Mutating a nanobody against the KH domain of ribosomal protein uS3

The target was the type-2 KH domain of small ribosomal subunit protein uS3 from Sulfurihydrogenibium sp.: IRKFIEERYKQAGISSVLIERLGDRMRVKIMAARPGIVIGAKGAEVEKLNEIIKKLTSTKEVIVNVDEVK

The starting binder was this nanobody: QVQLVESGGGLVQAGGSLRLSCAVSGRSISNYAVGWFRQAPGKEREFVAGINWTGDRTYVADSAKGRFTISRDNAKNSVYLQMDSLKPEDTALYYCAAVYQYSPRIDFDPDKMAYWGQGTQVTVSS

The predicted pose of the binder on its target:
Amino acid sequence: IRKFIEERYKQAGISSVLIERLGDRMRVKIMAARPGIVIGAKGAEVEKLNEIIKKLTSTKEVIVNVDEVK
Amino acid sequence: QVQLVESGGGLVQAGGSLRLSCAVSGRSISNYAVGWFRQAPGKEREFVAGINWTGDRTYVADSAKGRFTISRDNAKNSVYLQMDSLKPEDTALYYCAAVYQYSPRIDFDPDKMAYWGQGTQVTVSS
């Protein structure tokens, strides 16, 4: 997952990808220099990423958070 | 593929109550913030109330504080707006809207919402 995100969003300047299990859920926290590239218009890209991660990991509930590196 | 359908609107006398429902199909709402907006004739669409993806934080516009309560039921994939102490000024077309919540902060700006329902009319007579 981490490599996939870093390759897909090279232009966003990914600083870190933290993956945590929260009970039956997975949280993926992405820190990026340009988070707008990961988020997309009206969240369309991060919504797509959520669905991709669900499929790749066979996880029913995935939480994707995106934040800016400062 | 995501569809939002509002229901529960109607005609009610001032001081009355209505409960609006927003049923979501095509995708689970468990990662989405959901808001209610309204638009009266000749006015711009305005925020009424919103609820974050977990339901532990709600947001109510000043005009509706103390009168309107928003809630969600993820098992039924639905969001509700309980409207009490209704006033003629509450007369409007009420829309639900949703956006993927990628951050603990949420901004219920109409321009930032990704999915919209068709609206349900609420009319409050004096």
């Amino acid at each position: 997952i981490r490599k996939f995100i870093e390759e897909r969003y090279k232009q966003a300047g990914i600083s870190s990808v933290l993956i945590e299990r929260l009970g039956d859920r997975m949280r993926v926290k992405i820190m990026a220099a340009r988070p707008g590239i990961v988020i997309g218009a009206k969240g369309a890209e991060v919504e797509k990423l959520n669905e991709i991660i669900k499929k790749l990991t066979s996880t029913k509930e995935v939480i994707v958070n995106v934040d800016e590196v400062k | 593929q995501v569809q939002l359908v509002e229901s529960g609107g109607g005609l009610v006398q001032a001081g009355g109550s209505l409960r609006l429902s927003c049923a979501v199909s095509g995708r689970s709402i468990s990662n989405y913030a959901v808001g209610w907006f309204r638009q009266a004739p000749g006015k711009e669409r305005e925020f009424v109330a919103g609820i974050n993806w977990t339901g532990d934080r709600t947001y109510v516009a000043d005009s509706a504080k103390g009168r309107f309560t928003i809630s969600r039921d993820n098992a039924k994939n639905s969001v509700y707006l309980q409207m009490d102490s209704l006033k003629p000024e509450d007369t409007a077309l009420y829309y639900c809207a949703a956006v993927y919540q990628y951050s603990p902060r949420i901004d219920f700006d109409p321009d930032k919402m990704a999915y919209w329902g068709q609206g349900t009319q609420v009319t409050v007579s004096s």

The site comprised the target's helical residues I39, V46, E47 and N50, loop residues K42 and G43, and a strand from V62 to V66. The nanobody reached it through all three binding loops, CDR1 to CDR3. Residues are numbered sequentially along each chain, without an antibody scheme, and every mutation was in the nanobody. All the structures and changes in binding were computed, and none was measured.

1. We begin with S28R+N31H+Y102V+Y115N. In CDR1, S28 had no steady partner and N31 hydrogen-bonded to the backbone of target V62. In CDR3, Y102 lay against target I39 and V46 while its backbone bonded to N65 and V66, and Y115 touched and hydrogen-bonded to target E47. The mutant came out far behind the start in the prediction. It had no reliable pose, perhaps because several contacts were disturbed together.

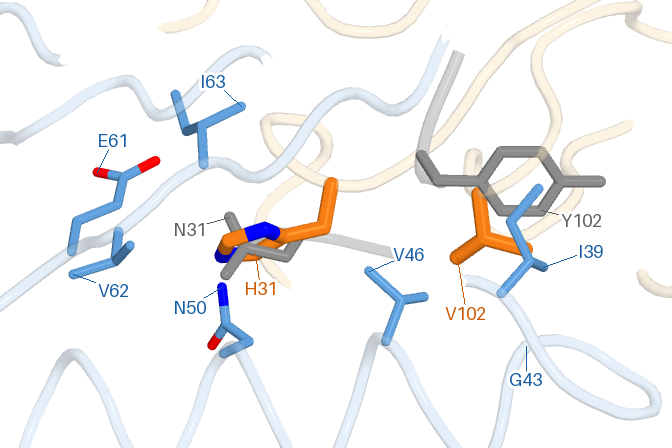
Y102V and N31H are shown near target I39, V46 and V62, with old side chains gray, new ones orange and target residues blue. In every panel, a dashed line is a polar contact in that particular model; a bond that most other predictions lack is treated as absent in the text.

2. Next came Y32N+Y100V+M113F+Y115Q. Y32 and Y115 each rested on target E47 and hydrogen-bonded to it, while M113 grazed target K42. Y100, in CDR3, lay across target V46, E47 and N50, hydrogen-bonding to N50 and the V64 backbone. The prediction put this mutant far behind, with no dependable placement. Stripping so many rings from around E47 was a plausible cause.

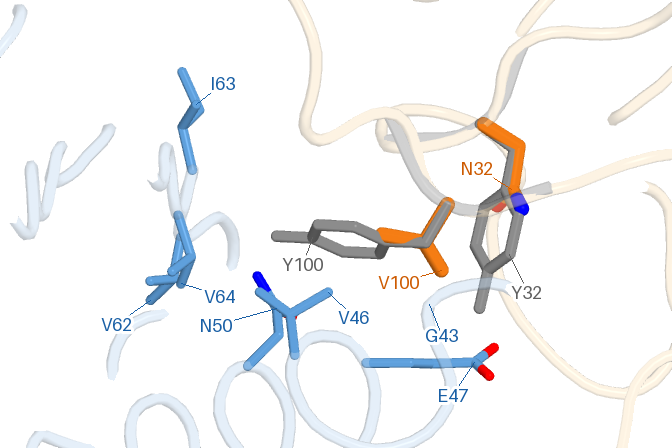
Y100V and Y32N are overlaid on the earlier pose near target V46, E47 and N50.

3. Y100I changed only the tyrosine linking the target's helix at N50 to its strand at V64. It came out far behind in the prediction and could not be placed with confidence. Isoleucine is hydrophobic but has neither ring nor hydroxyl, so greasiness alone seemed insufficient here.

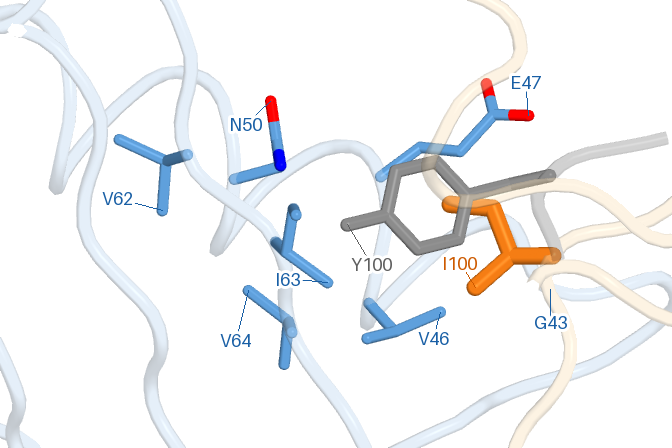
Y100I is shown with target V46, E47, N50 and V64.

4. Y102W enlarged the ring that sat on target I39 and V46. This mutant came out ahead in the prediction and became the best design so far. W102 kept that packing and the backbone-to-backbone bond with target V66, though this model lacked the bond to N65. The broader indole probably covered the hydrophobic patch more fully.

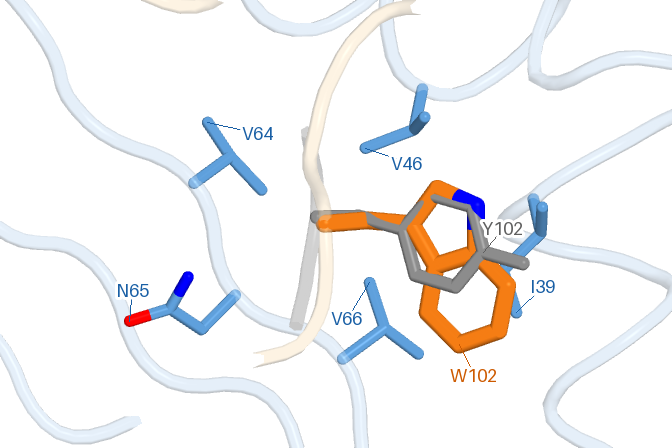
Y102W is shown with target I39, V46, N65 and V66.

5. With W102 carried forward, Y100W+S103T+K112R+Y115F altered the bridging tyrosine, light contacts with target N65 and K42, and a tyrosine bonded to target E47. In the prediction it fell far behind, leaving no trustworthy pose. These swaps looked conservative, but both tyrosines lost their hydroxyls, which may have mattered.

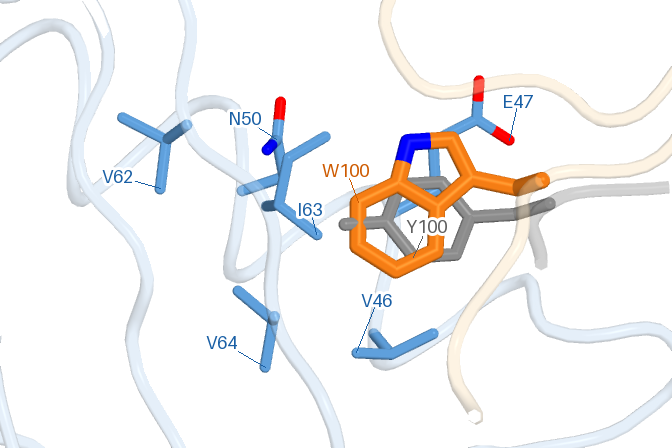
Y100W is shown with target V46, E47, N50 and V64.

6. N31D+Q101F+M113F+Y115D replaced N31 and Y115, the hydrogen-bond partners of target V62 and E47. Q101 had only brushed target V64 and N65, and M113 target K42. The mutant came out far behind in the prediction, its position uncertain. The new aspartates may have been repelled by the acidic surface around E47.

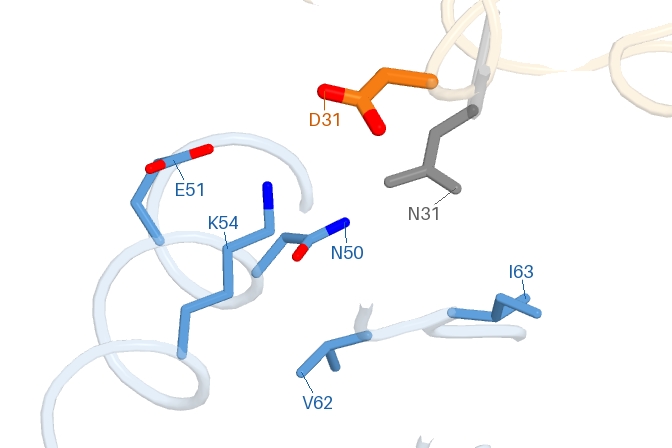
N31D is overlaid on the earlier pose near target N50, E51, K54 and V62.

7. W53A+M113F removed the CDR2 ring resting on target I63 and replaced the methionine grazing target K42. The prediction placed it far ahead, making it the best design so far. A53 had no steady contact, F113 still only grazed K42, and the nanobody's R27 stopped packing against target E47. These contacts did not explain the gain, and neither mutation was tested alone.

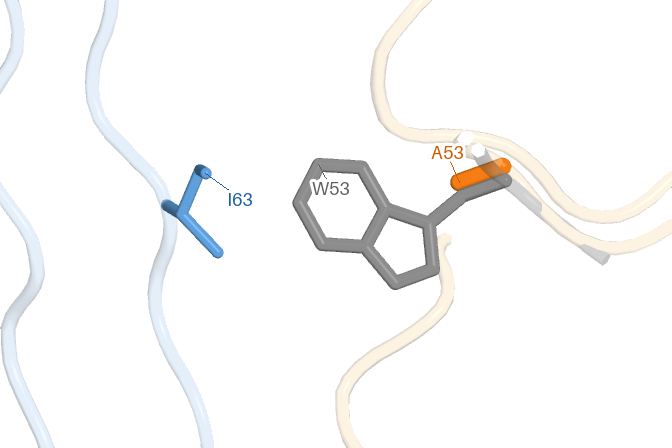
W53A is shown beside target I63.

8. On the design now carrying A53, W102 and F113 came V99Y+Y100R+D111N+A114N. Y100 had bridged helix and strand, while the other three skimmed target K42. This mutant finished far behind in the prediction, without a convincing pose. Arginine might have paired with target E47, but probably could not reproduce the tyrosine's fit.

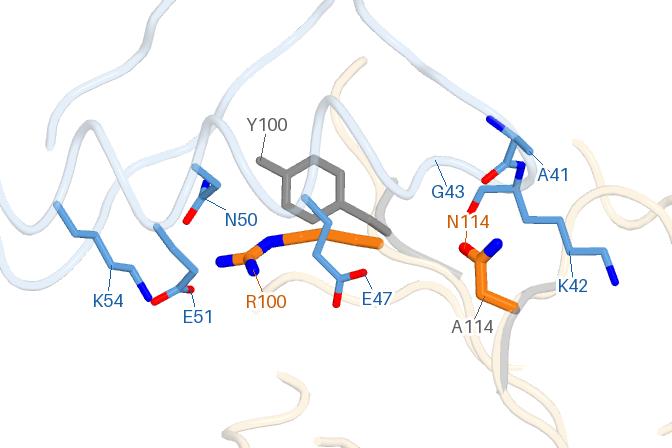
Y100R and A114N are overlaid on the earlier pose near target K42, E47 and N50.

9. In Y32G+V99P+Q101G+F113L, Y32 had been bonded to target E47, V99 and F113 had brushed target K42, and Q101 had skimmed the strand. The result was far behind in the prediction, and no clear pose emerged. Glycine loosens a backbone and proline restricts it, so the loops may have changed shape.

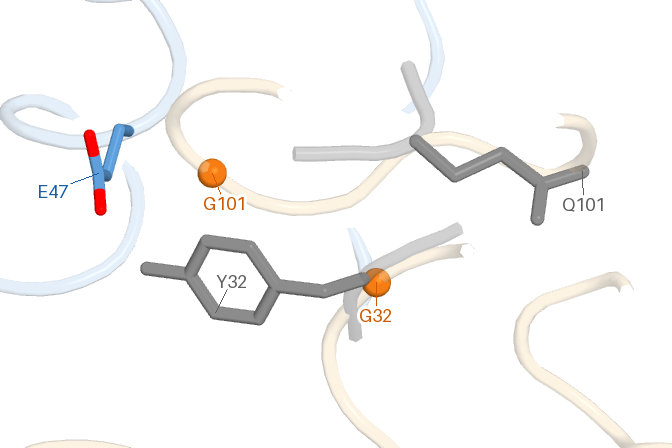
Q101G and Y32G are overlaid on the earlier pose near target E47.

10. R27K exchanged the CDR1 arginine that formed a salt bridge with target E47. It came out about level in the prediction and was not kept. K27 paired with target E51 instead, apparently trading one salt bridge for a comparable one.

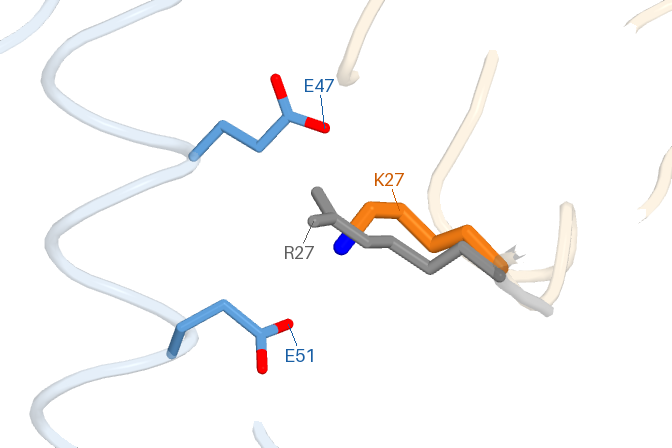
R27K is shown with target E47 and E51.

11. R27K+Y32Q+P104D+D109S changed two CDR1 partners of target E47 and two CDR3 residues without steady contacts. It came out ahead in the prediction, and all four mutations entered the best design so far. K27 both lay against E47 and formed a salt bridge with it, while Q32 kept the hydrogen bond without the ring's packing. D104 and S109 found no lasting partner. The slimmer glutamine may have let the lysine settle, but no single mutation could be credited.

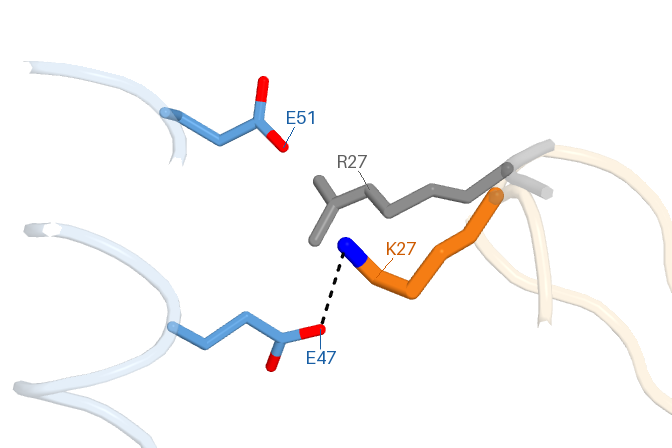
R27K is shown near the target's acidic E47 and E51.

12. N31V+Y100L put aliphatic side chains in place of those that hydrogen-bonded to the target's strand at V62 and V64, and to its helix at N50. The prediction left it far behind, with no reliable placement. Neither new side chain could form hydrogen bonds, which likely cost the nanobody its hold on the strand.

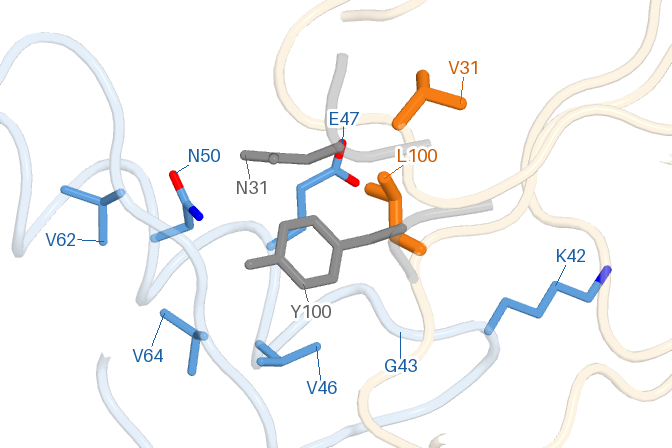
Y100L and N31V are overlaid on the earlier pose near target N50, V62 and V64.

13. K27R+Q32Y+W102Y+K112R restored the original residues facing target E47 and the I39 and V46 patch, and changed a lysine grazing target K42. It came out behind in the prediction. R27 kept the salt bridge but lost its packing, Y32 regained packing on E47, and Y102 and R112 matched their predecessors' contacts. The smaller ring at 102 may have contributed, in line with mutant 4.

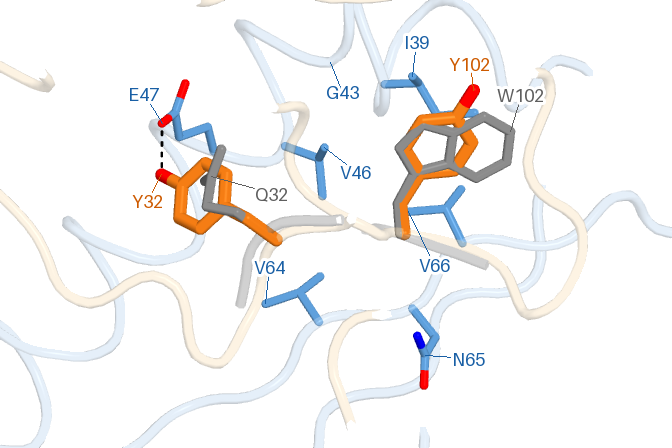
W102Y and Q32Y are shown with target I39, V46, E47 and V66.

14. K27R+A33V+V99R+W102Y changed a partner of target E47, an alanine with no steady contact, a valine skimming target K42, and the ring on target I39 and V46. The prediction put it behind the best design so far. Contacts at 27, 33 and 99 were unchanged, while Y102 also touched target G43 and lacked the backbone bond to N65 that W102 had by then regained. Losing the indole was again a plausible, unproven cause.

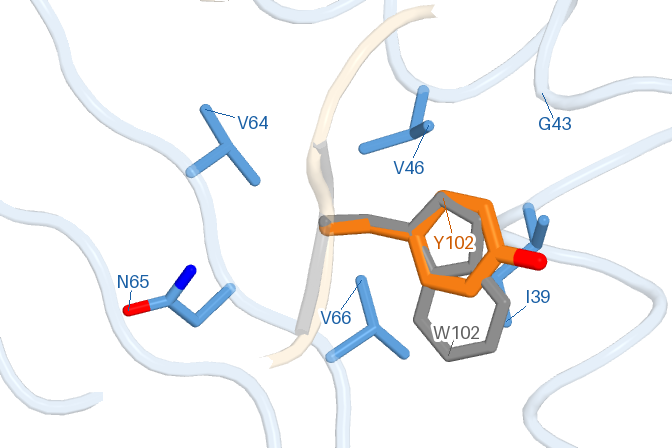
W102Y is shown with target I39, G43, V46 and V66.

15. Y100I+D111Y replaced the bridging tyrosine and an aspartate at the edge of target K42. Far behind in the prediction, this mutant had no credible pose. A tyrosine added at 111 evidently did not make up for the one removed at 100.

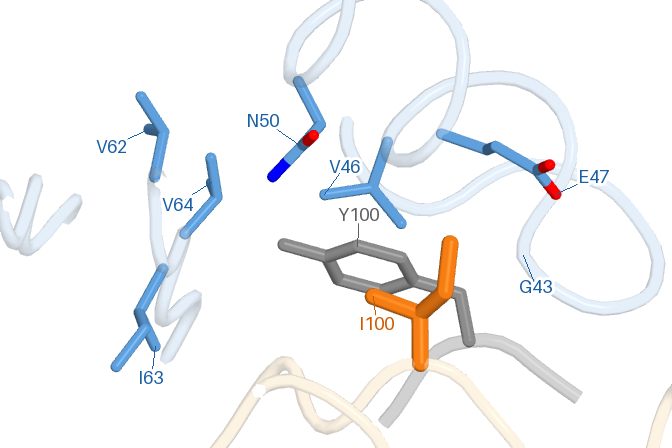
Y100I is shown among target V46, E47, N50 and V64.

16. Y100S put a small hydroxyl side chain where the tyrosine had covered target V46, E47 and N50. It came out far behind in the prediction, with its placement unresolved. Serine was presumably too short to fill the space or span helix and strand.

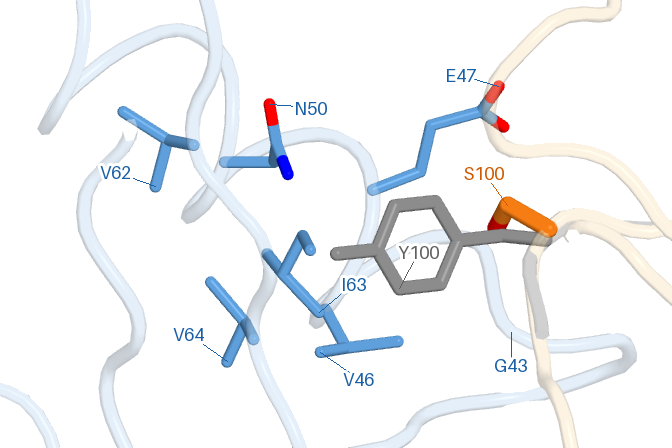
Y100S is overlaid on the earlier pose near target V46, N50 and V64.

17. Y100W+Q101R+A114V+Y115F changed both CDR3 tyrosines touching target E47, along with light contacts to the strand and to target K42. In the prediction it landed far behind, and its pose was unreliable. As with mutant 5, aromatic rings without hydroxyls seemed inadequate, though the accompanying mutations clouded that reading.

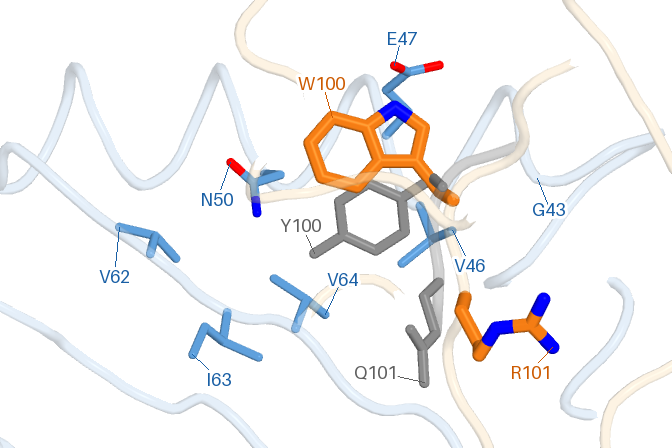
Y100W and Q101R are overlaid on the earlier pose near target E47, N50 and V64.

18. Y100L placed leucine where the tyrosine had bonded to target N50 and the V64 backbone. It came out far behind in the prediction and could not be positioned reliably. Together with isoleucine and serine, it suggested that this position needed a ring and a hydroxyl in one side chain.

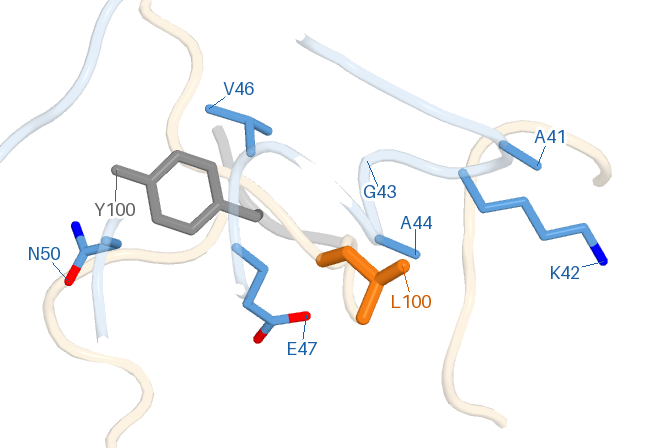
Y100L is overlaid on the earlier pose near target G43, V46, E47 and N50.

The best design overall was mutant 11, carrying R27K+Y32Q+W53A+Y102W+P104D+D109S+M113F. It came out far ahead of the start in the prediction, with a confidently modelled interface.

Its sequence was: QVQLVESGGGLVQAGGSLRLSCAVSGKSISNQAVGWFRQAPGKEREFVAGINATGDRTYVADSAKGRFTISRDNAKNSVYLQMDSLKPEDTALYYCAAVYQWSDRIDFSPDKFAYWGQGTQVTVSS

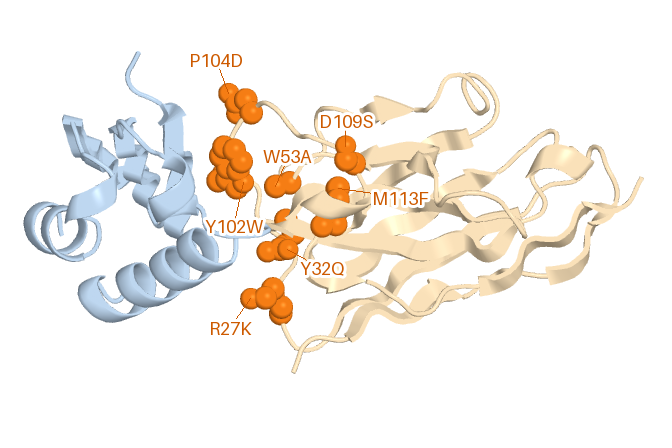
The final complex is shown with the target pale blue, the nanobody pale orange and side chains that differ from the start as orange spheres.

So what did this target want from a binder? Above all, the predictions favored tyrosine at nanobody position 100, lying on the target's helix and hydrogen-bonding to N50 and the V64 backbone. At 102 they preferred tryptophan to tyrosine over target I39 and V46, with the backbone paired to V66. Around target E47 they favored a positive charge at 27 and hydrogen-bond donors at 32 and 115, while the nanobody's N31 held the backbone of target V62. Every mutant that changed N31 or Y115 fell far behind, although neither was changed alone.

The predictions also favored A53 and F113 as a pair, so a large ring on target I63 appeared dispensable. They argued most clearly against replacing Y100, and more tentatively against acidic residues at 31 and 115, or glycine and proline at 32, 99 and 101.